# Mutating a minibinder against the chaperone NapD

The target was the chaperone NapD from Desulfuromonadia.

Target sequence: MPVSGVVITCVDGCAQDVAQRIAAFDGVEVHGVLPDGQIVAVLEADTVDGEVQMFAGFHEVEGVVAVRLAYHHFDDTEQLPS

Starting binder: SKKRILGRFLKRAQAVIYMAKQYLKFPGEEKYKYLAEAFAKAFYRKLAKYLSKKQKKVILKFIKGKGKDYEELVKVLEDAIEDAKKLFN

Folding the sequences together gives this model.
């Protein structure tokens, strides 16, 4: 099972609302908000495809500007689609 | 199965170790500190039952954002990995 660390950039003033919405995803642990307003979260999915779908879901959340993968541990030979 | 639990244990513990080492190398980069804390929380939430009382105490400091000794955090997690290998083999 892959596990990833992400940093999420938000529209100004939206970080708390975005964090709540991100925390609602199954397999996601929101740690908190950085001093600069970015959100730090850890996610775990059953497959690489599940992680890709979750990243796509994060971008659909209102107020999300960018989702950056800061850490990823591959399980077996699986890779994220580019 | 025991193999799947061990794999999850190793993967999550290694993520904490990696981020802690990144912060030791780059202490001006607050994202590494926050990611180390985030991975420690995710690890603890699911896998704390496999930790000693001493290991729990150290890791909880970092989950609360009050940990200062990242070398101790790395050592504690390395020890926890070795304990887990014995438990699940």
């Amino acid at each position: 099972m892959p596990v990833s660390g992400v940093v999420i950039t938000c529209v100004d003033g939206c970080a708390q609302d975005v964090a709540q919405r991100i925390a609602a995803f199954d397999g996601v642990e929101v740690h908190g908000v950085l001093p600069d307003g970015q959100i730090v979260a850890v996610l775990e999915a059953d497959t690489v495809d599940g992680e890709v779908q979750m990243f796509a879901g994060f971008h659909e959340v209102e107020g999300v500007v960018a989702v950056r993968l800061a850490y990823h541990h591959f399980d077996d030979t699986e890779q994220l689609p580019s | 199965s025991k193999k799947r639990i061990l794999g999850r244990f190793l993967k999550r513990a290694q993520a904490v170790i990696y981020m802690a080492k990144q912060y030791l190398k780059f202490p001006g980069e607050e994202k590494y500190k926050y990611l180390a804390e985030a991975f420690a929380k995710a690890f603890y939430r699911k896998l704390a039952k496999y930790l000693s009382k001493k290991q729990k105490k150290v890791i909880l400091k970092f989950i609360k954002g009050k940990g200062k000794d990242y070398e101790e955090l790395v050592k504690v997690l390395e020890d926890a990995i070795e304990d887990a290998k014995k438990l699940f083999n």

All structures and outcomes here were predicted rather than measured, and real binding may differ.

## The target's N-terminus and nearby strands

The first mutant combined Lys11Phe in binder helix 1 with Ala38Ser in helix 2, and it ranked lower than the starting design. Lys11 had rested against the target's Val3 and His73, and Ala38 against its His31. The mutant could not be placed reliably on NapD, and neither mutation could be blamed individually. The starting design remained the template, the design from which the next mutant was made.

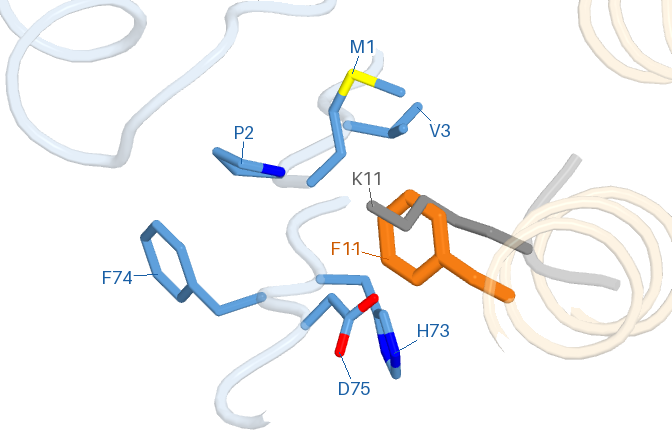
Lys11Phe is shown with the old side chain in gray, the new one in orange, and target residues, including Val3 and His73, in blue. Here and below, any dashes link polar atoms that lie close in one sampled model; the description keeps to bonds found in a majority of the models.

Leu10Glu, in helix 1, left the ranking about level. Neither leucine nor glutamate made a lasting contact with NapD, which probably explains why the added charge was tolerated. The template kept Leu10.

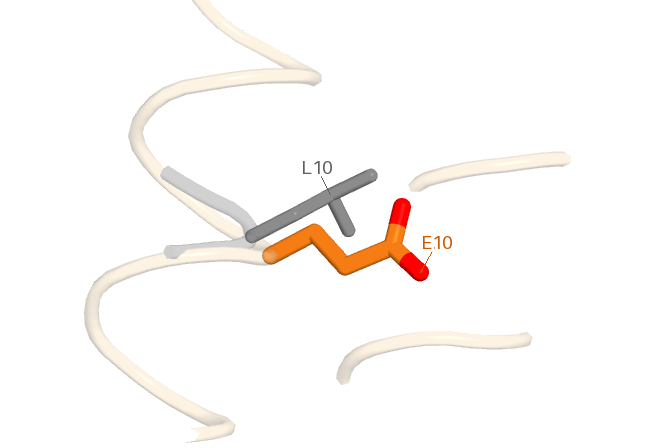
Leu10Glu is shown with no target residue near enough to draw.

Arg8Asn together with Ala42Leu underperformed in silico. The binder's Arg8 had only grazed target Met1, and its Ala42 had only grazed target Val42. Such faint contacts did not explain the loss, and the mutant offered no dependable binding geometry to inspect.

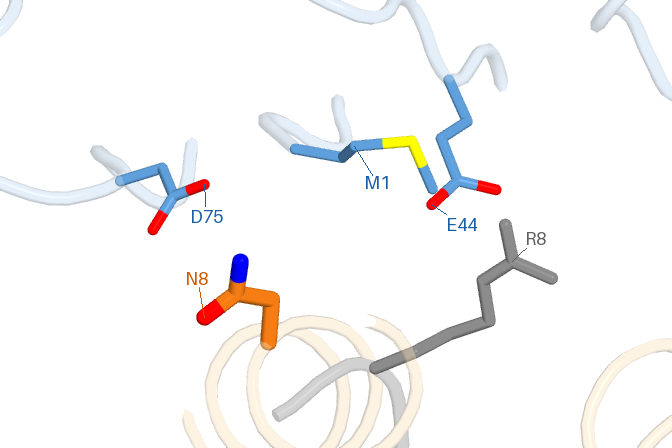
Arg8Asn is overlaid on the template's pose, near target Met1, Glu44 and Asp75.

## The strand surface around target Tyr71

Pairing Met19Ile with Phe39Val produced a predicted loss. Binder Met19 had leaned on target Tyr71, while Phe39 in helix 2 had covered the target's Val3, Ser4, Gly5, Val42 and Tyr71. No convincing complex emerged. Glycine leaves room on a strand for a flat ring, and valine may have been too short to fill it, although Met19Ile could also have contributed.

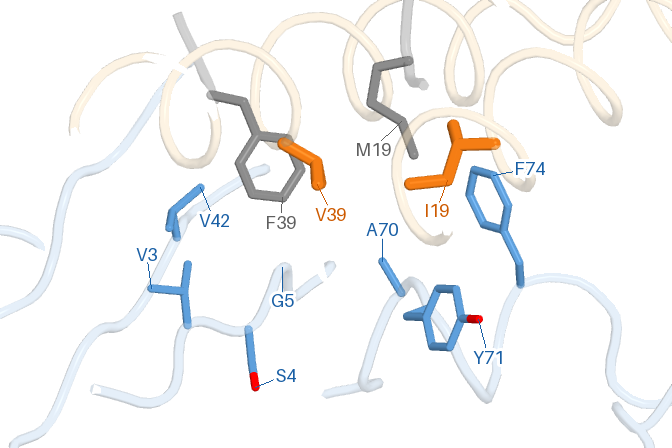
Phe39Val and Met19Ile appear with target residues including Val3, Gly5, Val42 and Tyr71.

The triple mutant Ala15Ile, Phe39Trp and Ala42Ile ranked below the template, and its placement was uncertain. Binder Ala15 had sat against target Tyr71, which Phe39 also touched, and binder Ala42 had lain at the edge of the same patch. Every mutation added bulk, so crowding was a plausible cause.

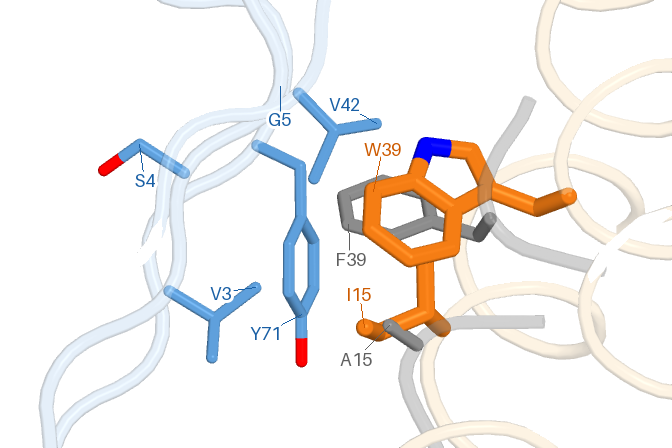
Phe39Trp and Ala15Ile are drawn with target Val3, Ser4, Gly5, Val42 and Tyr71.

## The stretch from target Glu29 to Pro35

Arg8Gly with Lys41Glu was predicted to be tolerated, ranking about the same as the template. Binder position 8 lost its faint touch on target Met1, and position 41 exchanged a salt bridge with target Glu29 for a like charge beside it. This suggested that the Lys41 bridge contributed little in that design. Neither mutation was kept.

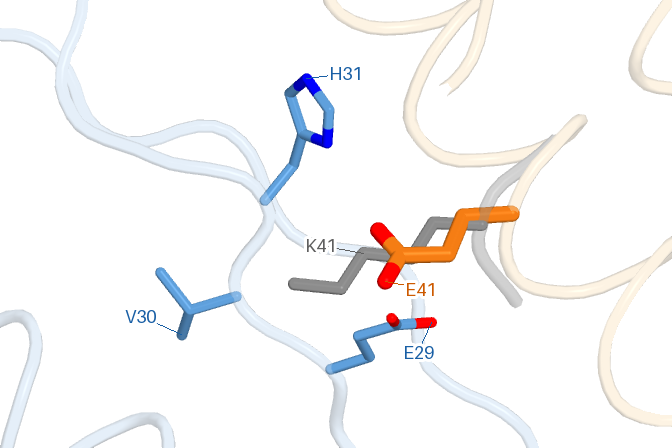
Lys41Glu is shown beside target Glu29, Val30 and His31.

Glu30Leu, in helix 2, outperformed the template in silico. The glutamate had merely brushed target Leu34, whereas leucine settled against target Pro35. These loop residues are nonpolar, so a hydrophobic side chain probably suited them better than a carboxylate. This mutant became the template.

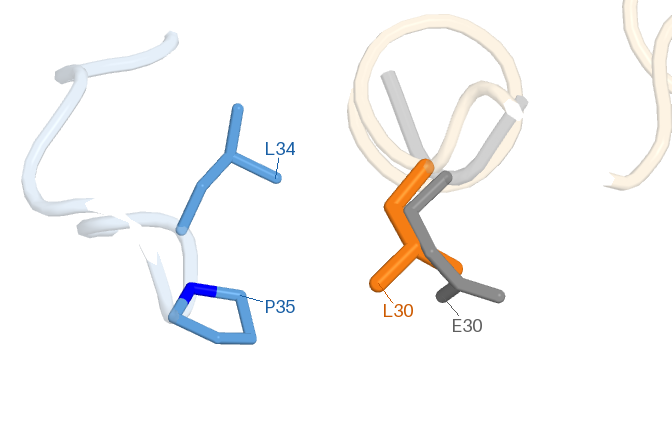
Glu30Leu appears next to target Leu34 and Pro35.

Combining Lys11Phe with Glu37Arg was predicted to diminish binding. In the template, Lys11 hydrogen-bonded to the backbone of target Met1 and lay against target Val3 and His73, while Glu37 hydrogen-bonded to target His31. The mutant found no reliable position and was dropped. A phenylalanine side chain cannot donate lysine's hydrogen bond, but Lys11Phe had again come with another mutation, so its share of the loss was unknown.

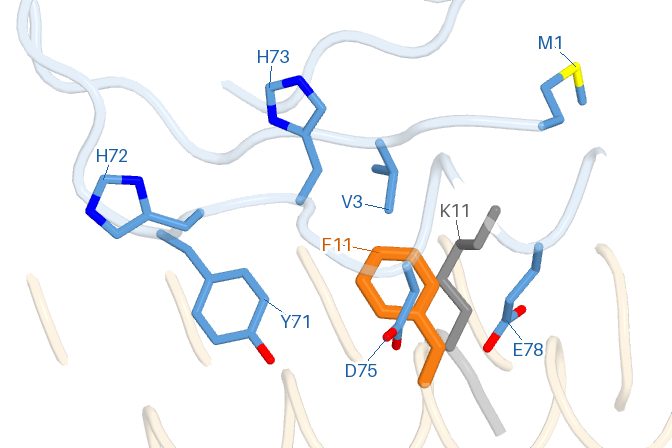
Lys11Phe is drawn among target residues including Met1, Val3, His73 and Asp75.

## Around target Glu44, Met1 and His31

Ala42Leu on its own ranked higher and was carried forward. The binder's alanine had no stable contact in this template, but the longer leucine reached target Glu44, presumably meeting the nonpolar part of that side chain. The same mutation had underperformed alongside Arg8Asn in the starting design, so the result for a pair had been a poor guide to one of its members.

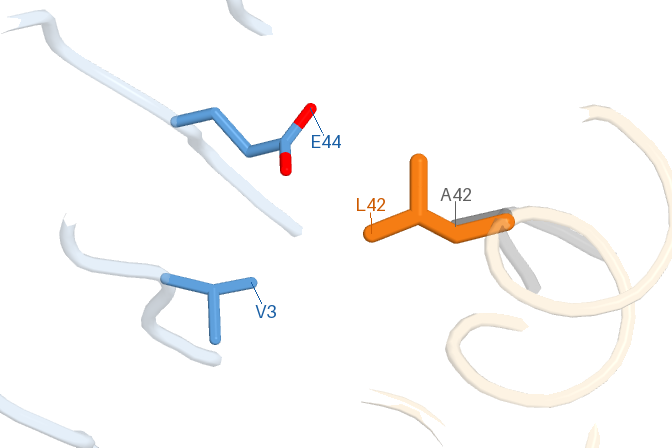
Ala42Leu is shown with target Val3 and Glu44.

Arg8Asn, Lys11Ala and Glu37Ile together brought a predicted gain, and all three entered the template. Asn8 hydrogen-bonded to the backbone of target Met1. Ala11 still touched target His73 but gave up the lysine's contacts with target Met1 and Val3 and its salt bridge to Asp75. Ile37 lay against target His31 in place of the glutamate's hydrogen bond.

Nearby binder residues adjusted as well. Arg12 met target Met1 and hydrogen-bonded to its backbone, Ala38 left target His31, and Lys41 traded its salt bridge with target Glu29 for a hydrogen bond to His31. The new arrangement apparently outweighed the lost salt bridges, though no single mutation could be credited.

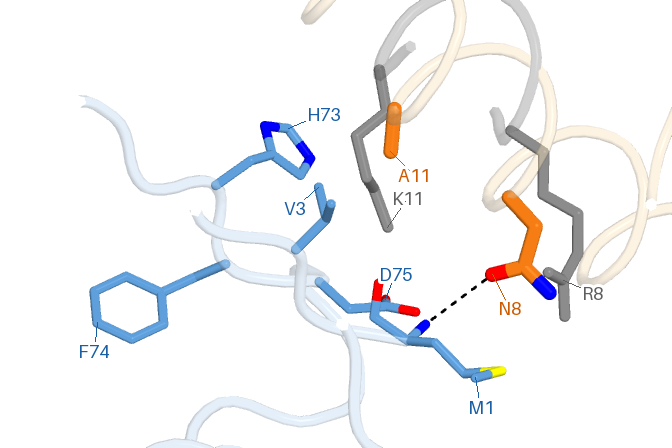
Lys11Ala and Arg8Asn appear with target residues including Met1, Val3, His73 and Asp75.

## The contact face of helix 2

Arg45Lys was predicted to be severely damaging. Binder Arg45 had formed a salt bridge with target Glu29, whereas the lysine held no lasting contact. The binder also lost packing between Arg12 and target Met1, Ala38 and target Val42, and Lys41 and target Glu29, although Ala38 regained target His31. Preserving the charge did not preserve the bridge here, and the scattered changes suggested that the binder had shifted.

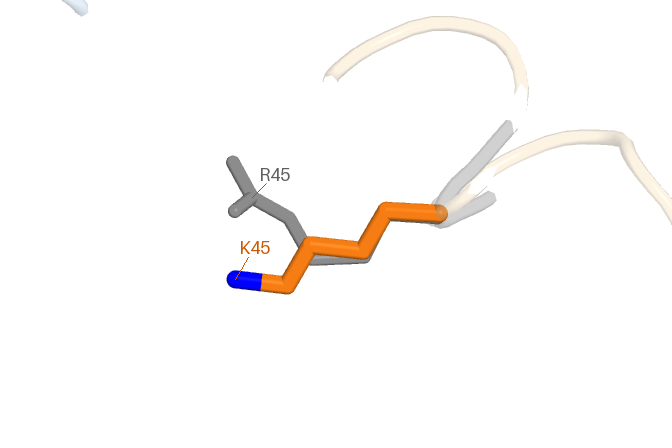
Arg45Lys is shown with the old binder overlaid on the new pose and no target residue close enough to draw.

With Phe39Leu, the design ranked far lower and had no trustworthy placement on NapD. This single mutation isolated the ring that had spanned target Val3, Ser4, Gly5, Val42 and Tyr71. Leucine is also hydrophobic, so the patch seemed to need the size and flat shape of phenylalanine, in keeping with the losses for the valine and tryptophan mutants.

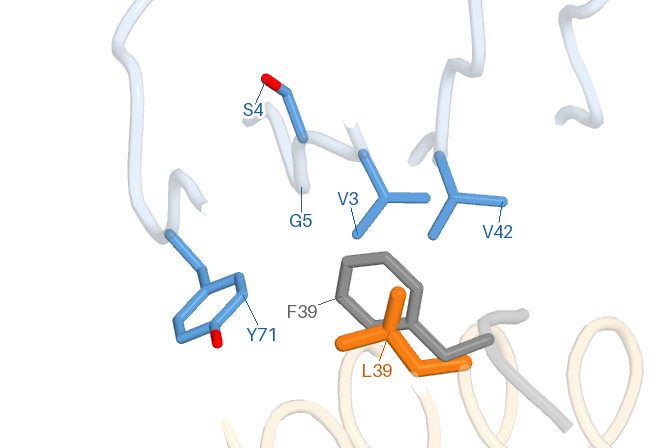
Phe39Leu is drawn against target Val3, Ser4, Gly5, Val42 and Tyr71.

Ile37Val caused a large predicted loss. Valine, only one carbon smaller, no longer held contact with target His31. Binder Lys41 lost its hydrogen bond to that histidine, although Ala38 moved against it. At target Met1, the Asn8 hydrogen bond and the Arg12 packing disappeared. Isoleucine's extra reach may have helped seat both helices, and the template retained it.

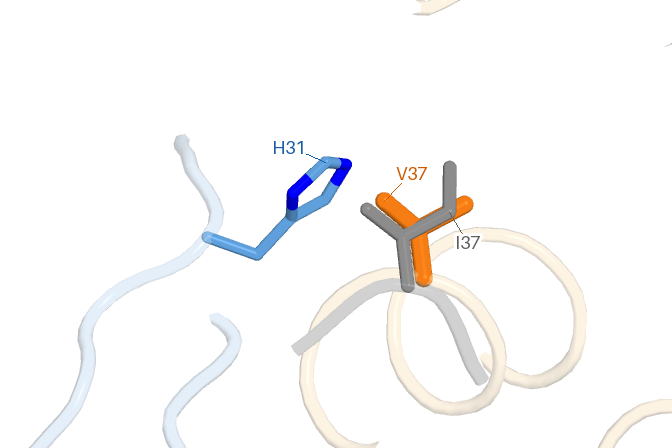
Ile37Val appears beside target His31.

Arg45Lys combined with Leu47Asn outperformed the template in silico, and both were adopted. This time Lys45 kept the salt bridge to target Glu29. Binder Asn8 came to rest on target Met1 as Arg12 let go of it, and Ala11 left target His73.

Since Arg45Lys alone had ranked far lower on the same template, Leu47Asn made the difference between the two mutants. Yet binder position 47 had no stable target contact before or after, so its effect was presumably indirect, and the contacts did not reveal how it arose.

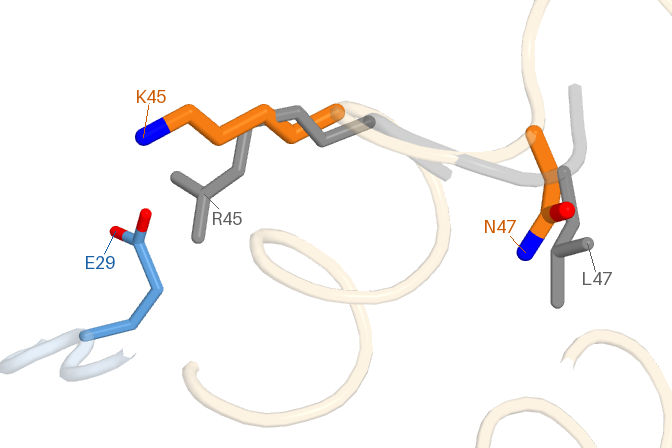
Arg45Lys and Leu47Asn are shown with target Glu29.

## The surface around target Val40

Met19Ala with Leu35Met was predicted to boost binding, and the pair joined the template. Ala19 gave up the contact with target Tyr71, while Met35 stayed on target Val40 without leucine's contact to Gly5. Elsewhere in the binder, Arg12 regained target Met1 and Ala38 met target Glu29, while Phe39 lost target Gly5 and Leu42 lost target Val42. A smaller residue at 19 and a more flexible one at 35 may have let the helices settle differently, but the contacts gave no clear reason for the gain.

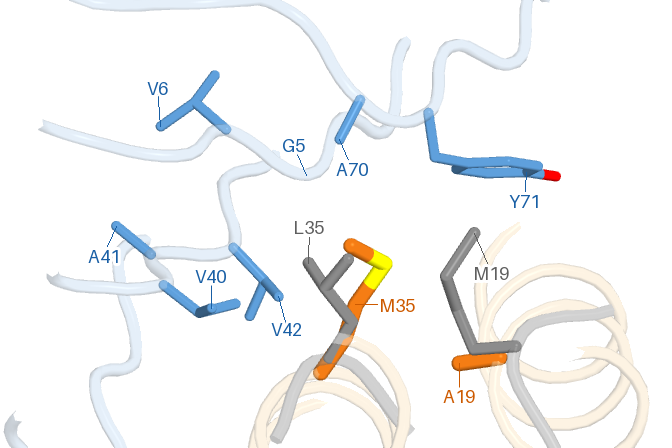
Leu35Met and Met19Ala are drawn with target residues including Gly5, Val40 and Tyr71.

The mutant carrying Arg12Glu, Tyr34Arg and Met35His fell far down the ranking and was discarded. Binder Arg12 had touched target Met1 and formed a salt bridge with target Glu44. Tyr34 had covered the target's His31, Gly32, Leu34 and Val40, sharing Val40 with Met35. No reliable complex was obtained, so charge repulsion at Glu44 and polar groups on a largely nonpolar patch remained only possible explanations.

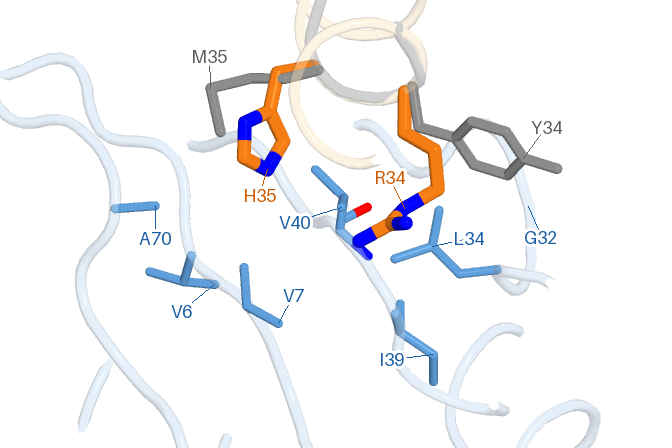
Tyr34Arg and Met35His are overlaid on the template's pose, near target residues including Gly32, Leu34 and Val40.

## The whole interface

The best design was the template that emerged from Met19Ala and Leu35Met, which also carried Arg8Asn, Lys11Ala, Glu30Leu, Glu37Ile, Ala42Leu, Arg45Lys and Leu47Asn. It ranked far above the starting design, and its interface was predicted with confidence.

Final binder: SKKRILGNFLARAQAVIYAAKQYLKFPGELKYKYMAIAFAKLFYKKNAKYLSKKQKKVILKFIKGKGKDYEELVKVLEDAIEDAKKLFN

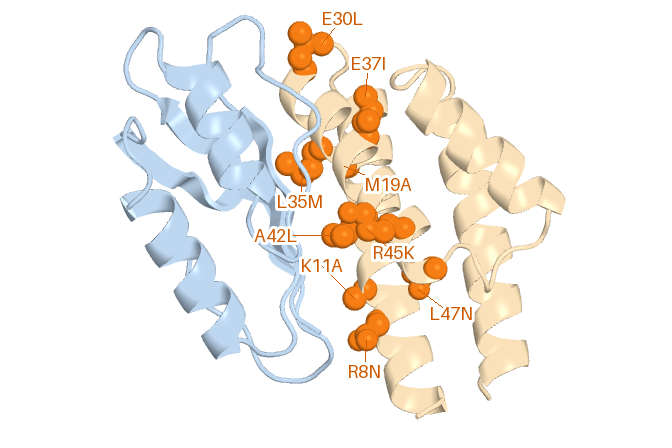
The final complex is shown with the target in pale blue, the binder in pale orange, and side chains that differ from the start as orange spheres.

The predictions favored a binder whose helix 2 laid a largely hydrophobic face across the strands of NapD. The clearest preferences were phenylalanine at 39, over target Val3, Val42 and Tyr71, and a side chain at 37 long enough to reach target His31, such as isoleucine. Leucines at 30 and 42 each improved the ranking and extended this face to target Pro35 and Glu44. Binder Tyr34 and Met35 covered target Val40, and Ala15 and Tyr18 met target Tyr71, though none of these was tested alone.

Around that face, the favored designs paired positive side chains with the target's acids: Arg12 with Glu44, and position 45 with Glu29. Arginine served at 45, while lysine did so only alongside Leu47Asn. The predictions argued against replacing Phe39 or shortening Ile37 and, less certainly because the mutations came in groups, against phenylalanine at 11, an acid at 12, or arginine and histidine at 34 and 35.